Designing a minibinder against a bacterial DUF3224 domain-containing protein

Target sequence: MSLAKGSFEIQMKPAPAGEGAGRVAVGRMLIDKQYSGDLIGVGQGEMLSAGNPASGSAGYVAIEHVTATLGSGSGSFALQHSGVMHAGDSQLSISIVPGSGTGDLEGIQGTLTIDIIERQHYYALDYVLP

Starting binder: SKESLYERMKKYFKQYFPYYMDDEEIEEMFEEFREQFIKLENTKDKKEREKLMDEMINKFLEYFPDLDDFAMFLLGQYIYQLLEKFLDER

This is the structural model for those sequences.
């Protein structure tokens, strides 16, 4: 098990209306990230969400594609995010989509955690490469 | 005559944010933002209004340090839309 640490910047904006917009009561967001530290690269993703965050309740999922260098290797992989807000608390689980690695990152598996300190986003990626 | 943006928003927080803060905490938070609410309500330039709303929301989110990244964003977007709604109902 290896550990990659660093920070990222993130921008989120509502996704444009598409086919089937309004069919279900879900929100759609676009995600752009810029990774620094042990991962150097970019992430692009989309989030679906439902619920009422004002009352402390929401569910949200996202798929993010990351293109990055990791140490001396380069490639890409996908992250799946699954989160819930309940009773004013939140939990977010993030893992590498199995089989999504390319290039030097082929076969990568792992989980990612995020810590937000004074509005700065820090990540820790616990991973294995074959 | 008609209720200020500050009073309308505070009333909504007390009604809809029961898991985050009690009424006393809401009063304390809103007092910190009183001048910003007044400025925002009196700002007609769209670009300046959007900047003020972004600044206010970023400060509001500091009161919710235990939320993850996406949860903070969702709450921020909700608050932004609420502010727009109340400003448009004039």
């Amino acid at each position: 098990m290896s550990l990659a640490k660093g920070s990222f910047e993130i921008q989120m904006k509502p996704a444009p209306a598409g086919e089937g917009a309004g069919r279900v009561a879900v929100g759609r967001m676009l995600i752009d990230k810029q990774y620094s530290g042990d991962l150097i690269g970019v992430g692009q993703g989309e989030m679906l969400s439902a619920g009422n965050p004002a009352s402390g309740s929401a569910g949200y999922v996202a798929i993010e594609h990351v293109t990055a260098t990791l140490g001396s290797g380069s490639g890409s992989f996908a992250l799946q995010h699954s989160g819930v807000m309940h009773a004013g608390d939140s939990q977010l689980s993030i893992s590498i989509v199995p089989g999504s690695g390319t290039g030097d990152l082929e076969g990568i598996q792992g989980t990612l955690t995020i810590d937000i300190i004074e509005r700065q986003h820090y990540y820790a990626l616990d991973y294995v490469l074959p | 005559s008609k209720e200020s943006l500050y009073e309308r928003m505070k009333k909504y927080f007390k009604q809809y944010f029961p898991y985050y803060m009690d009424d006393e905490e809401i009063e304390e938070m809103f007092e910190e933002f009183r001048e910003q609410f007044i400025k925002l309500e009196n700002t007609k330039d769209k670009k300046e209004r959007e900047k003020l709303m972004d600044e206010m929301i970023n400060k509001f989110l500091e009161y919710f340090p235990d939320l993850d990244d996406f949860a903070m964003f969702l709450l921020g977007q909700y608050i932004y839309q609420l502010l727009e709604k109340f400003l448009d109902e004039r």

All structures and binding outcomes here come from computation rather than measurement.

Does Y to R at binder position 19 tend to improve or spoil binding?

Result: It is predicted to spoil it. In the starting design, loop residue Y19 rests against target A87. With arginine, no reliable complex emerges, so the contacts cannot explain the loss. The starting design remains the incumbent.

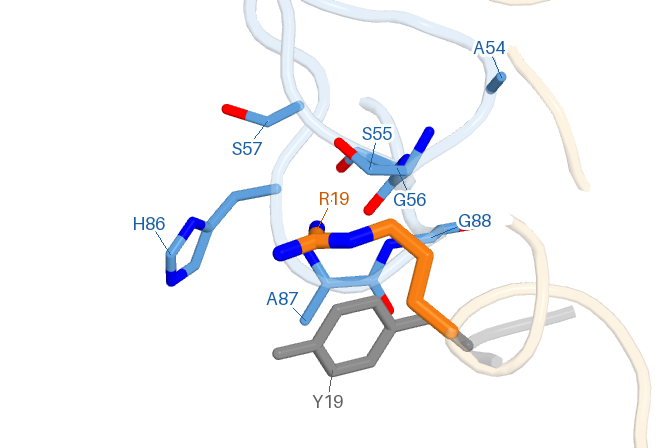
Y to R at position 19, laid onto the earlier pose near target G56, A87 and G88, with the old side chain gray, the new one orange and target residues blue. These views use one predicted model apiece and draw its polar contacts as dashes; some don't hold up in repeat predictions, and the text doesn't count them.

Is binding impaired by F to V at position 70, M to I at 72 and F to L at 73, all in binder helix 4?

Result: Not at all; predicted binding is greatly enhanced. F70 lay among target residues including M12, M47, Y60 and L92. The pose shifts, and the smaller V70 meets target Y60, G83, V84, S90 and L92. L73 trades target M12 and M29 for Y60, while I72 reaches target I116, where methionine had no lasting partner. Smaller, branched side chains may seat the helix better, though no single mutation can be credited. This design becomes the incumbent.

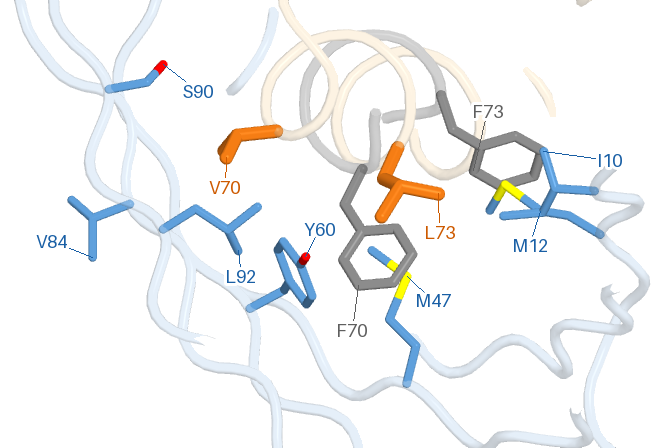
F to V at position 70 and F to L at 73, near target M12, M47, Y60 and L92.

If L to P at binder position 75 were the only difference from the incumbent, would binding remain the same?

Result: No, it is predicted to fall sharply. L75 lies against target P53, whereas the proline design has no dependable placement. Proline lacks a backbone NH and probably distorts helix 4. The incumbent stays.

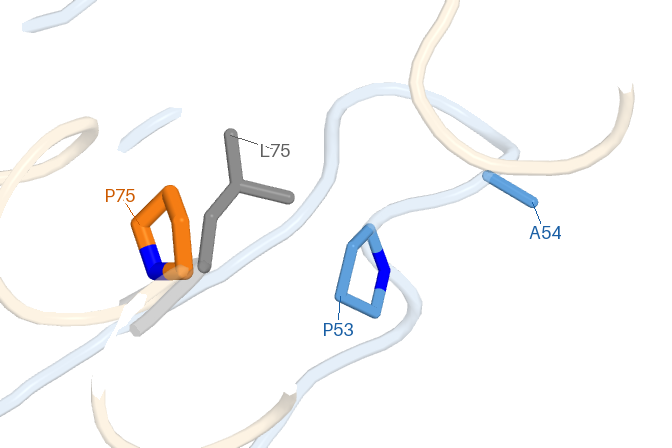
L to P at position 75, beside target P53 and A54.

How is affinity affected by D to L at binder position 68, D to F at 69 and Q to N at 77?

Result: Predicted affinity decreases greatly. In the incumbent, loop residue D68 hydrogen bonds to target S90. In helix 4, D69 touches target I114 and I116, and Q77 touches target M29 and hydrogen bonds to S49. The new design yields no trustworthy complex. Leucine cannot make the S90 bond and asparagine may be too short for S49, but the causes cannot be separated. The mutations are dropped.

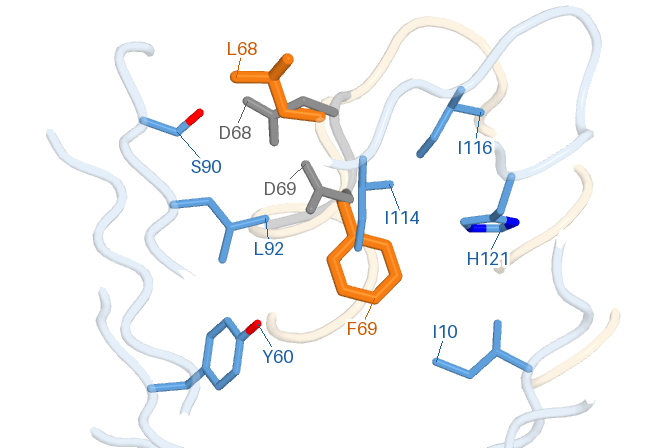
D to L at position 68 and D to F at 69, near target S90, I114 and I116.

After L to V at position 73, L to F at 75 and Q to E at 77 in binder helix 4, does binding go down?

Result: Yes, it goes far down in the prediction. V73 keeps target Y60 and adds M12 and M47, and F75 adds target A54 to P53. E77 still touches target M29 but loses the S49 hydrogen bond, and binder Y19 leaves target S55 and G56. These losses may outweigh the added contacts. The incumbent holds.

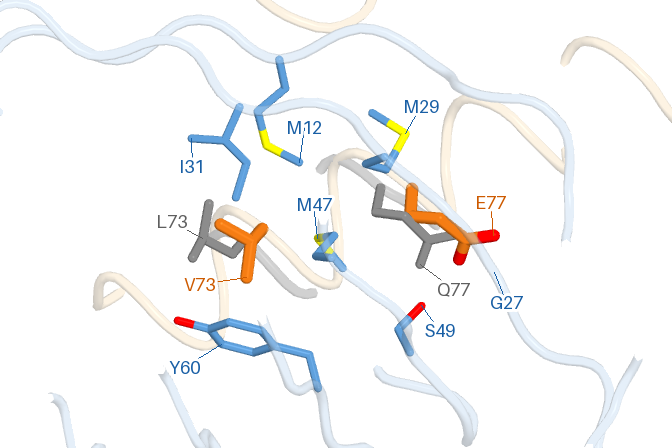
L to V at position 73 and Q to E at 77, near target M29, M47, S49 and Y60.

Does binding get worse or better with D to E at binder position 69?

Result: Better, according to the prediction. At the start of helix 4, aspartate touched target I114 and I116. Glutamate touches L92 and I114 and hydrogen bonds to target H121. Binder V70 also gains target M85, and binder I72 gains H121. The extra methylene probably lets the same charge reach the histidine while the stem covers nonpolar surface. This design is the new incumbent.

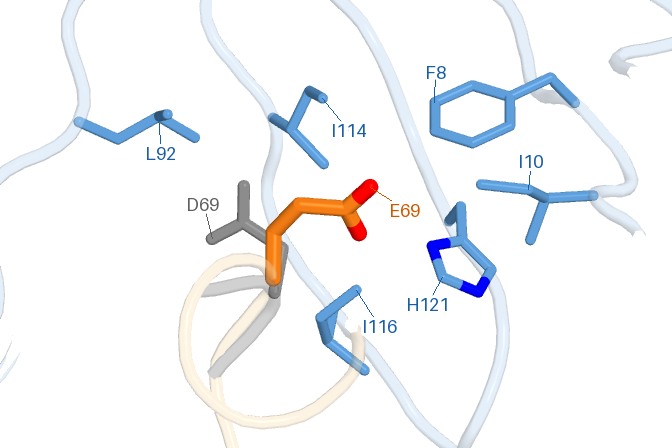
D to E at position 69, near target L92, I114 and H121.

Does L to M at binder position 75 tend to improve or spoil binding?

Result: It is predicted to spoil it badly. Methionine still touches target P53, but elsewhere binder Y19 loses target S55, V70 loses M85 and Y80 loses K13. Leucine's branched shape may brace the helix in a way that a flexible chain does not. Leucine is kept.

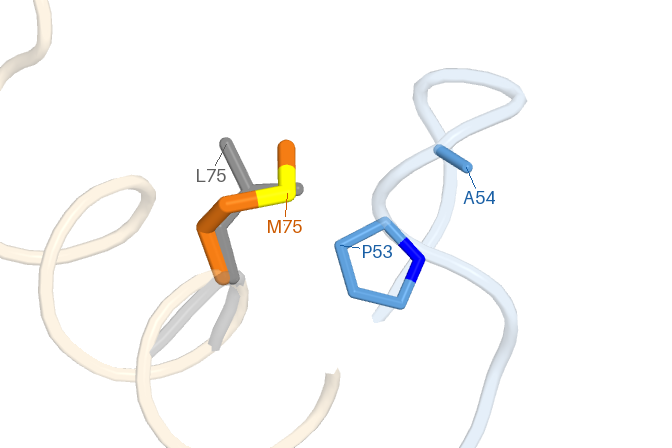
L to M at position 75, beside target P53 and A54.

Is binding impaired by L to G at the same position?

Result: Yes, modelled binding is severely impaired. Glycine only grazes target P53. Binder V70 loses target V84 and M85, and binder L74 also loses M85. A new hydrogen bond from binder Y78 to target N52 does not compensate. Glycine removes the side chain and probably loosens the helix too. The incumbent stays.

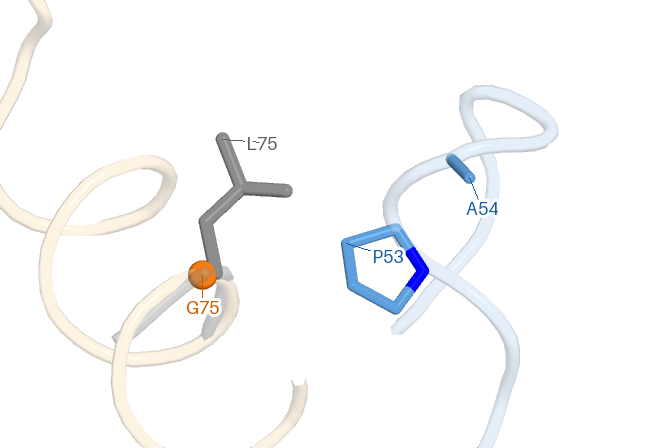
L to G at position 75, beside target P53 and A54.

If D to S at binder position 68 were the only change, would binding remain the same?

Result: Yes, it is expected to stay about the same. Serine preserves this loop's hydrogen bond to target S90, which suggests that the negative charge is dispensable. With no clear gain, the incumbent keeps aspartate.

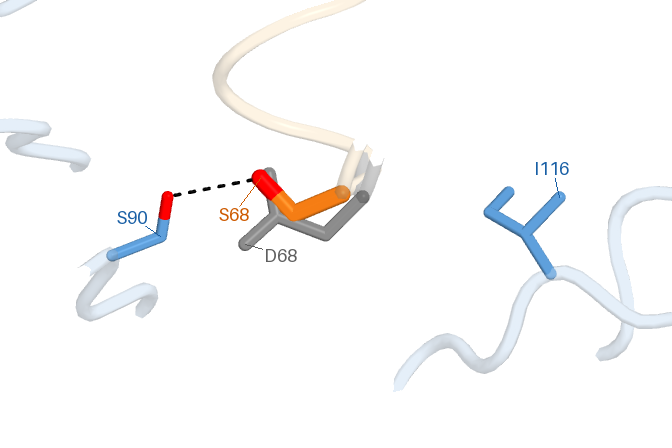
D to S at position 68, near target S90 and I116.

What is the effect on affinity of E to D at binder position 50, E to Y at 62 and Y to D at 78?

Result: Predicted affinity drops steeply. In helix 3, the shorter D50 no longer reaches target P14. Y62 gives up the salt bridge to target R119, though it hydrogen bonds to target E9 and, through backbone, to R119. In helix 4, D78 keeps target P53 but loses A54. The lost charge pair and aromatic cover may both matter. None of these mutations is kept.

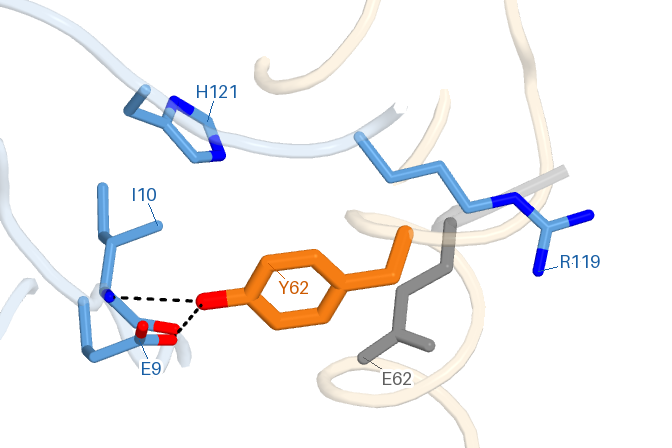
E to Y at position 62, near target E9 and R119, with the old binder laid onto the new pose.

After D to M at binder position 54, does binding go down?

Result: No, it stays roughly level in the prediction. In helix 3, D54 touches target Q11 and hydrogen bonds to the backbone of M12. Methionine instead lies against target M12 and P14, perhaps exchanging a polar bond for nonpolar contact of similar worth. The incumbent is unchanged.

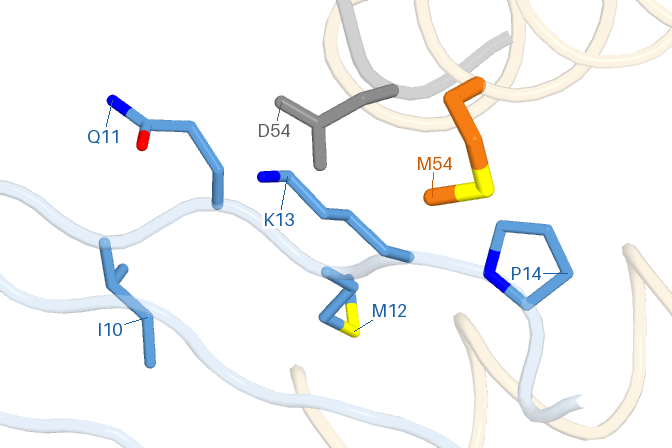
D to M at position 54, near target Q11, M12 and P14.

Is binding worse or better with Y to F at binder position 20, D to N at 68 and E to I at 69?

Result: Much worse, by prediction. Loop residue F20 still touches target A54 but lacks the hydroxyl that bonded to the backbone of P53. N68 preserves the bond to target S90, while I69 touches target H121 without bonding to it. The salt bridge from binder E62 to target R119 also disappears. The missing polar links are plausible causes, though none is tested alone. The incumbent remains.

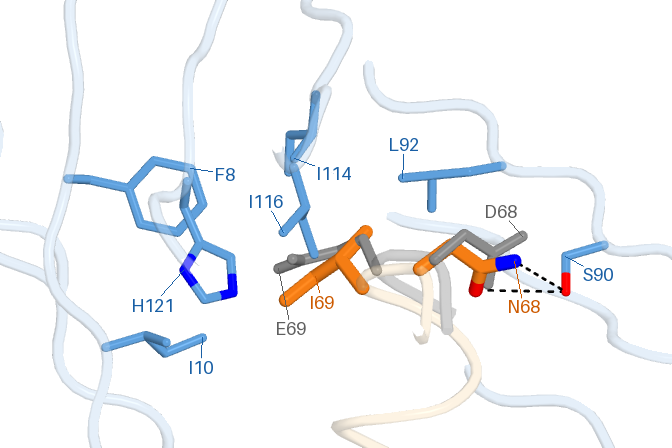
D to N at position 68 and E to I at 69, near target S90, I114 and H121.

Do F to L at binder position 17, E to A at 50 and L to R at 73 tend to improve or spoil binding?

Result: They are predicted to spoil it considerably. Loop residue L17 retains target A54, but A50 loses target P14. R73 stays among target M12, M47 and Y60, as leucine did, and brings a positive charge close to target K33. Repulsion in this largely nonpolar setting is a likely contributor, although the other mutations may share the blame. All are discarded.

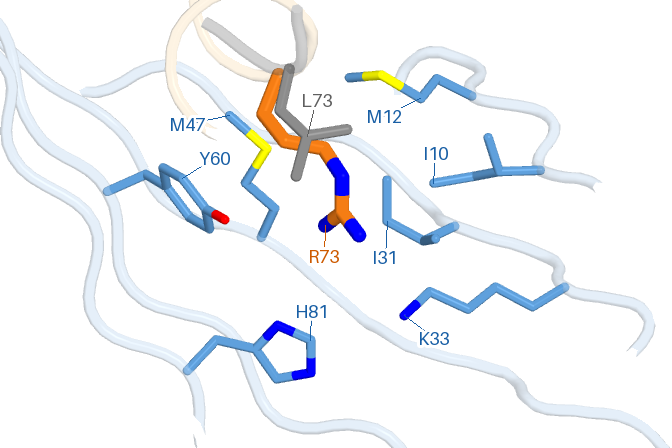
L to R at position 73, near target M12, K33, M47 and Y60.

Is binding impaired by Q to E at binder position 15?

Result: No, predicted binding is essentially preserved. Neither side chain at this helix 1 position makes lasting contact with the target, which probably explains why the added charge matters little. The incumbent stands.

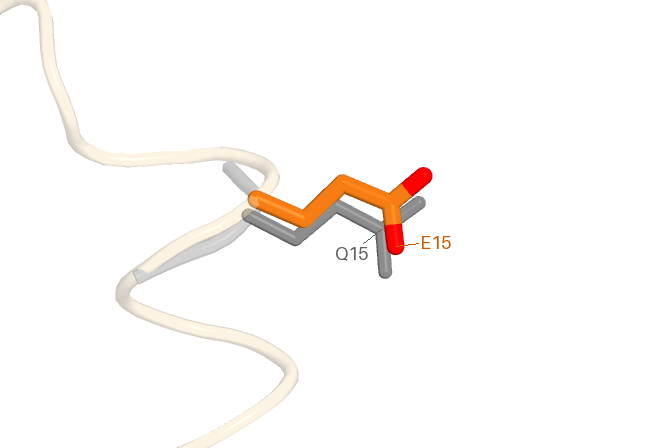
Q to E at position 15, with no target residue close enough to draw.

If D to I at binder position 68, L to F at 73 and Q to R at 77 were the only changes, would binding remain the same?

Result: No, it is predicted to decrease greatly. The incumbent uses these positions to bond to target S90 and S49 and to cover M12, M47 and Y60. The new design cannot be placed with any certainty. Isoleucine cannot supply the S90 bond, and the larger side chains may crowd the interface, but these are inferences. The incumbent is retained.

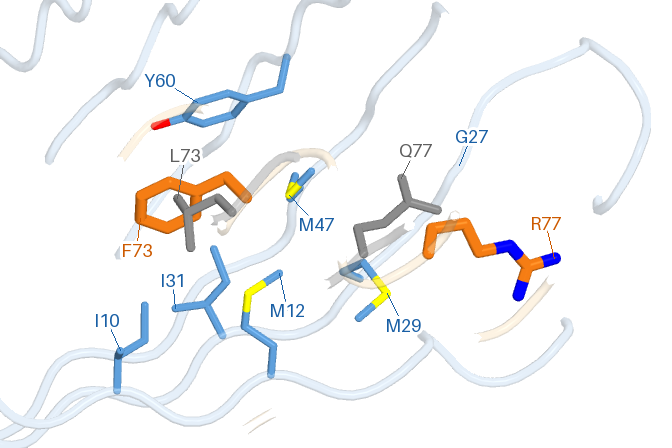
L to F at position 73 and Q to R at 77, near target M12, M29, M47 and Y60.

What does Y to R at binder position 19 do to affinity in the present incumbent?

Result: It has no discernible effect on predicted affinity. Y19 now touches target S55 and G56 and hydrogen bonds to the backbone of G88. Arginine keeps S55 and G56 and bonds to the S55 backbone instead. The same mutation hurt the starting design, so the remodelled helix 4 may make this loop less critical. Tyrosine stays.

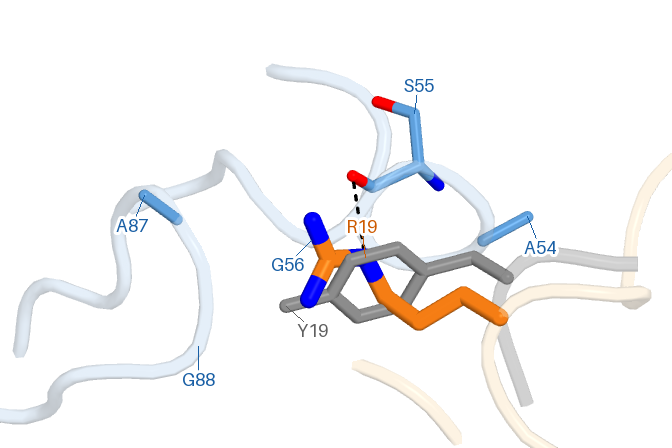
Y to R at position 19, near target S55, G56 and G88.

The best design overall carries D to E at position 69, F to V at 70, M to I at 72 and F to L at 73. It is predicted to bind far better than the start, with a confidently modelled interface.

Final binder: SKESLYERMKKYFKQYFPYYMDDEEIEEMFEEFREQFIKLENTKDKKEREKLMDEMINKFLEYFPDLDEVAILLLGQYIYQLLEKFLDER

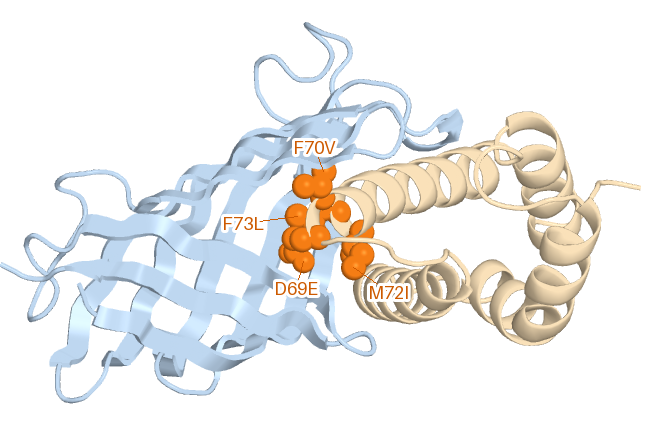
The final complex, with the target pale blue, the binder pale orange and side chains that differ from the start as orange spheres.

The predictions favor an interface carried by binder helix 4, with compact, branched nonpolar side chains. V70, L73 and L74 surround target Y60, I72 covers target I116, and L75 meets target P53. Position 75 is demanding, since even methionine fares badly.

Around this core, they favor glutamate at binder position 69 to reach target H121, and a small hydrogen-bonding side chain at 68 for target S90. Binder Y20, E62, Q77 and Y78 also look worth keeping, for the target's P53 backbone, R119, S49 and A54 respectively, although each is changed only alongside other mutations. Binder positions 15 and 54 tolerate the substitutions tried, as does 19 in the final design.

The predictions argue against proline, glycine or methionine at binder position 75. More tentatively, they disfavor aromatic bulk at 70 and 73, positive charge near target K33, and nonpolar replacements at 68 and 69.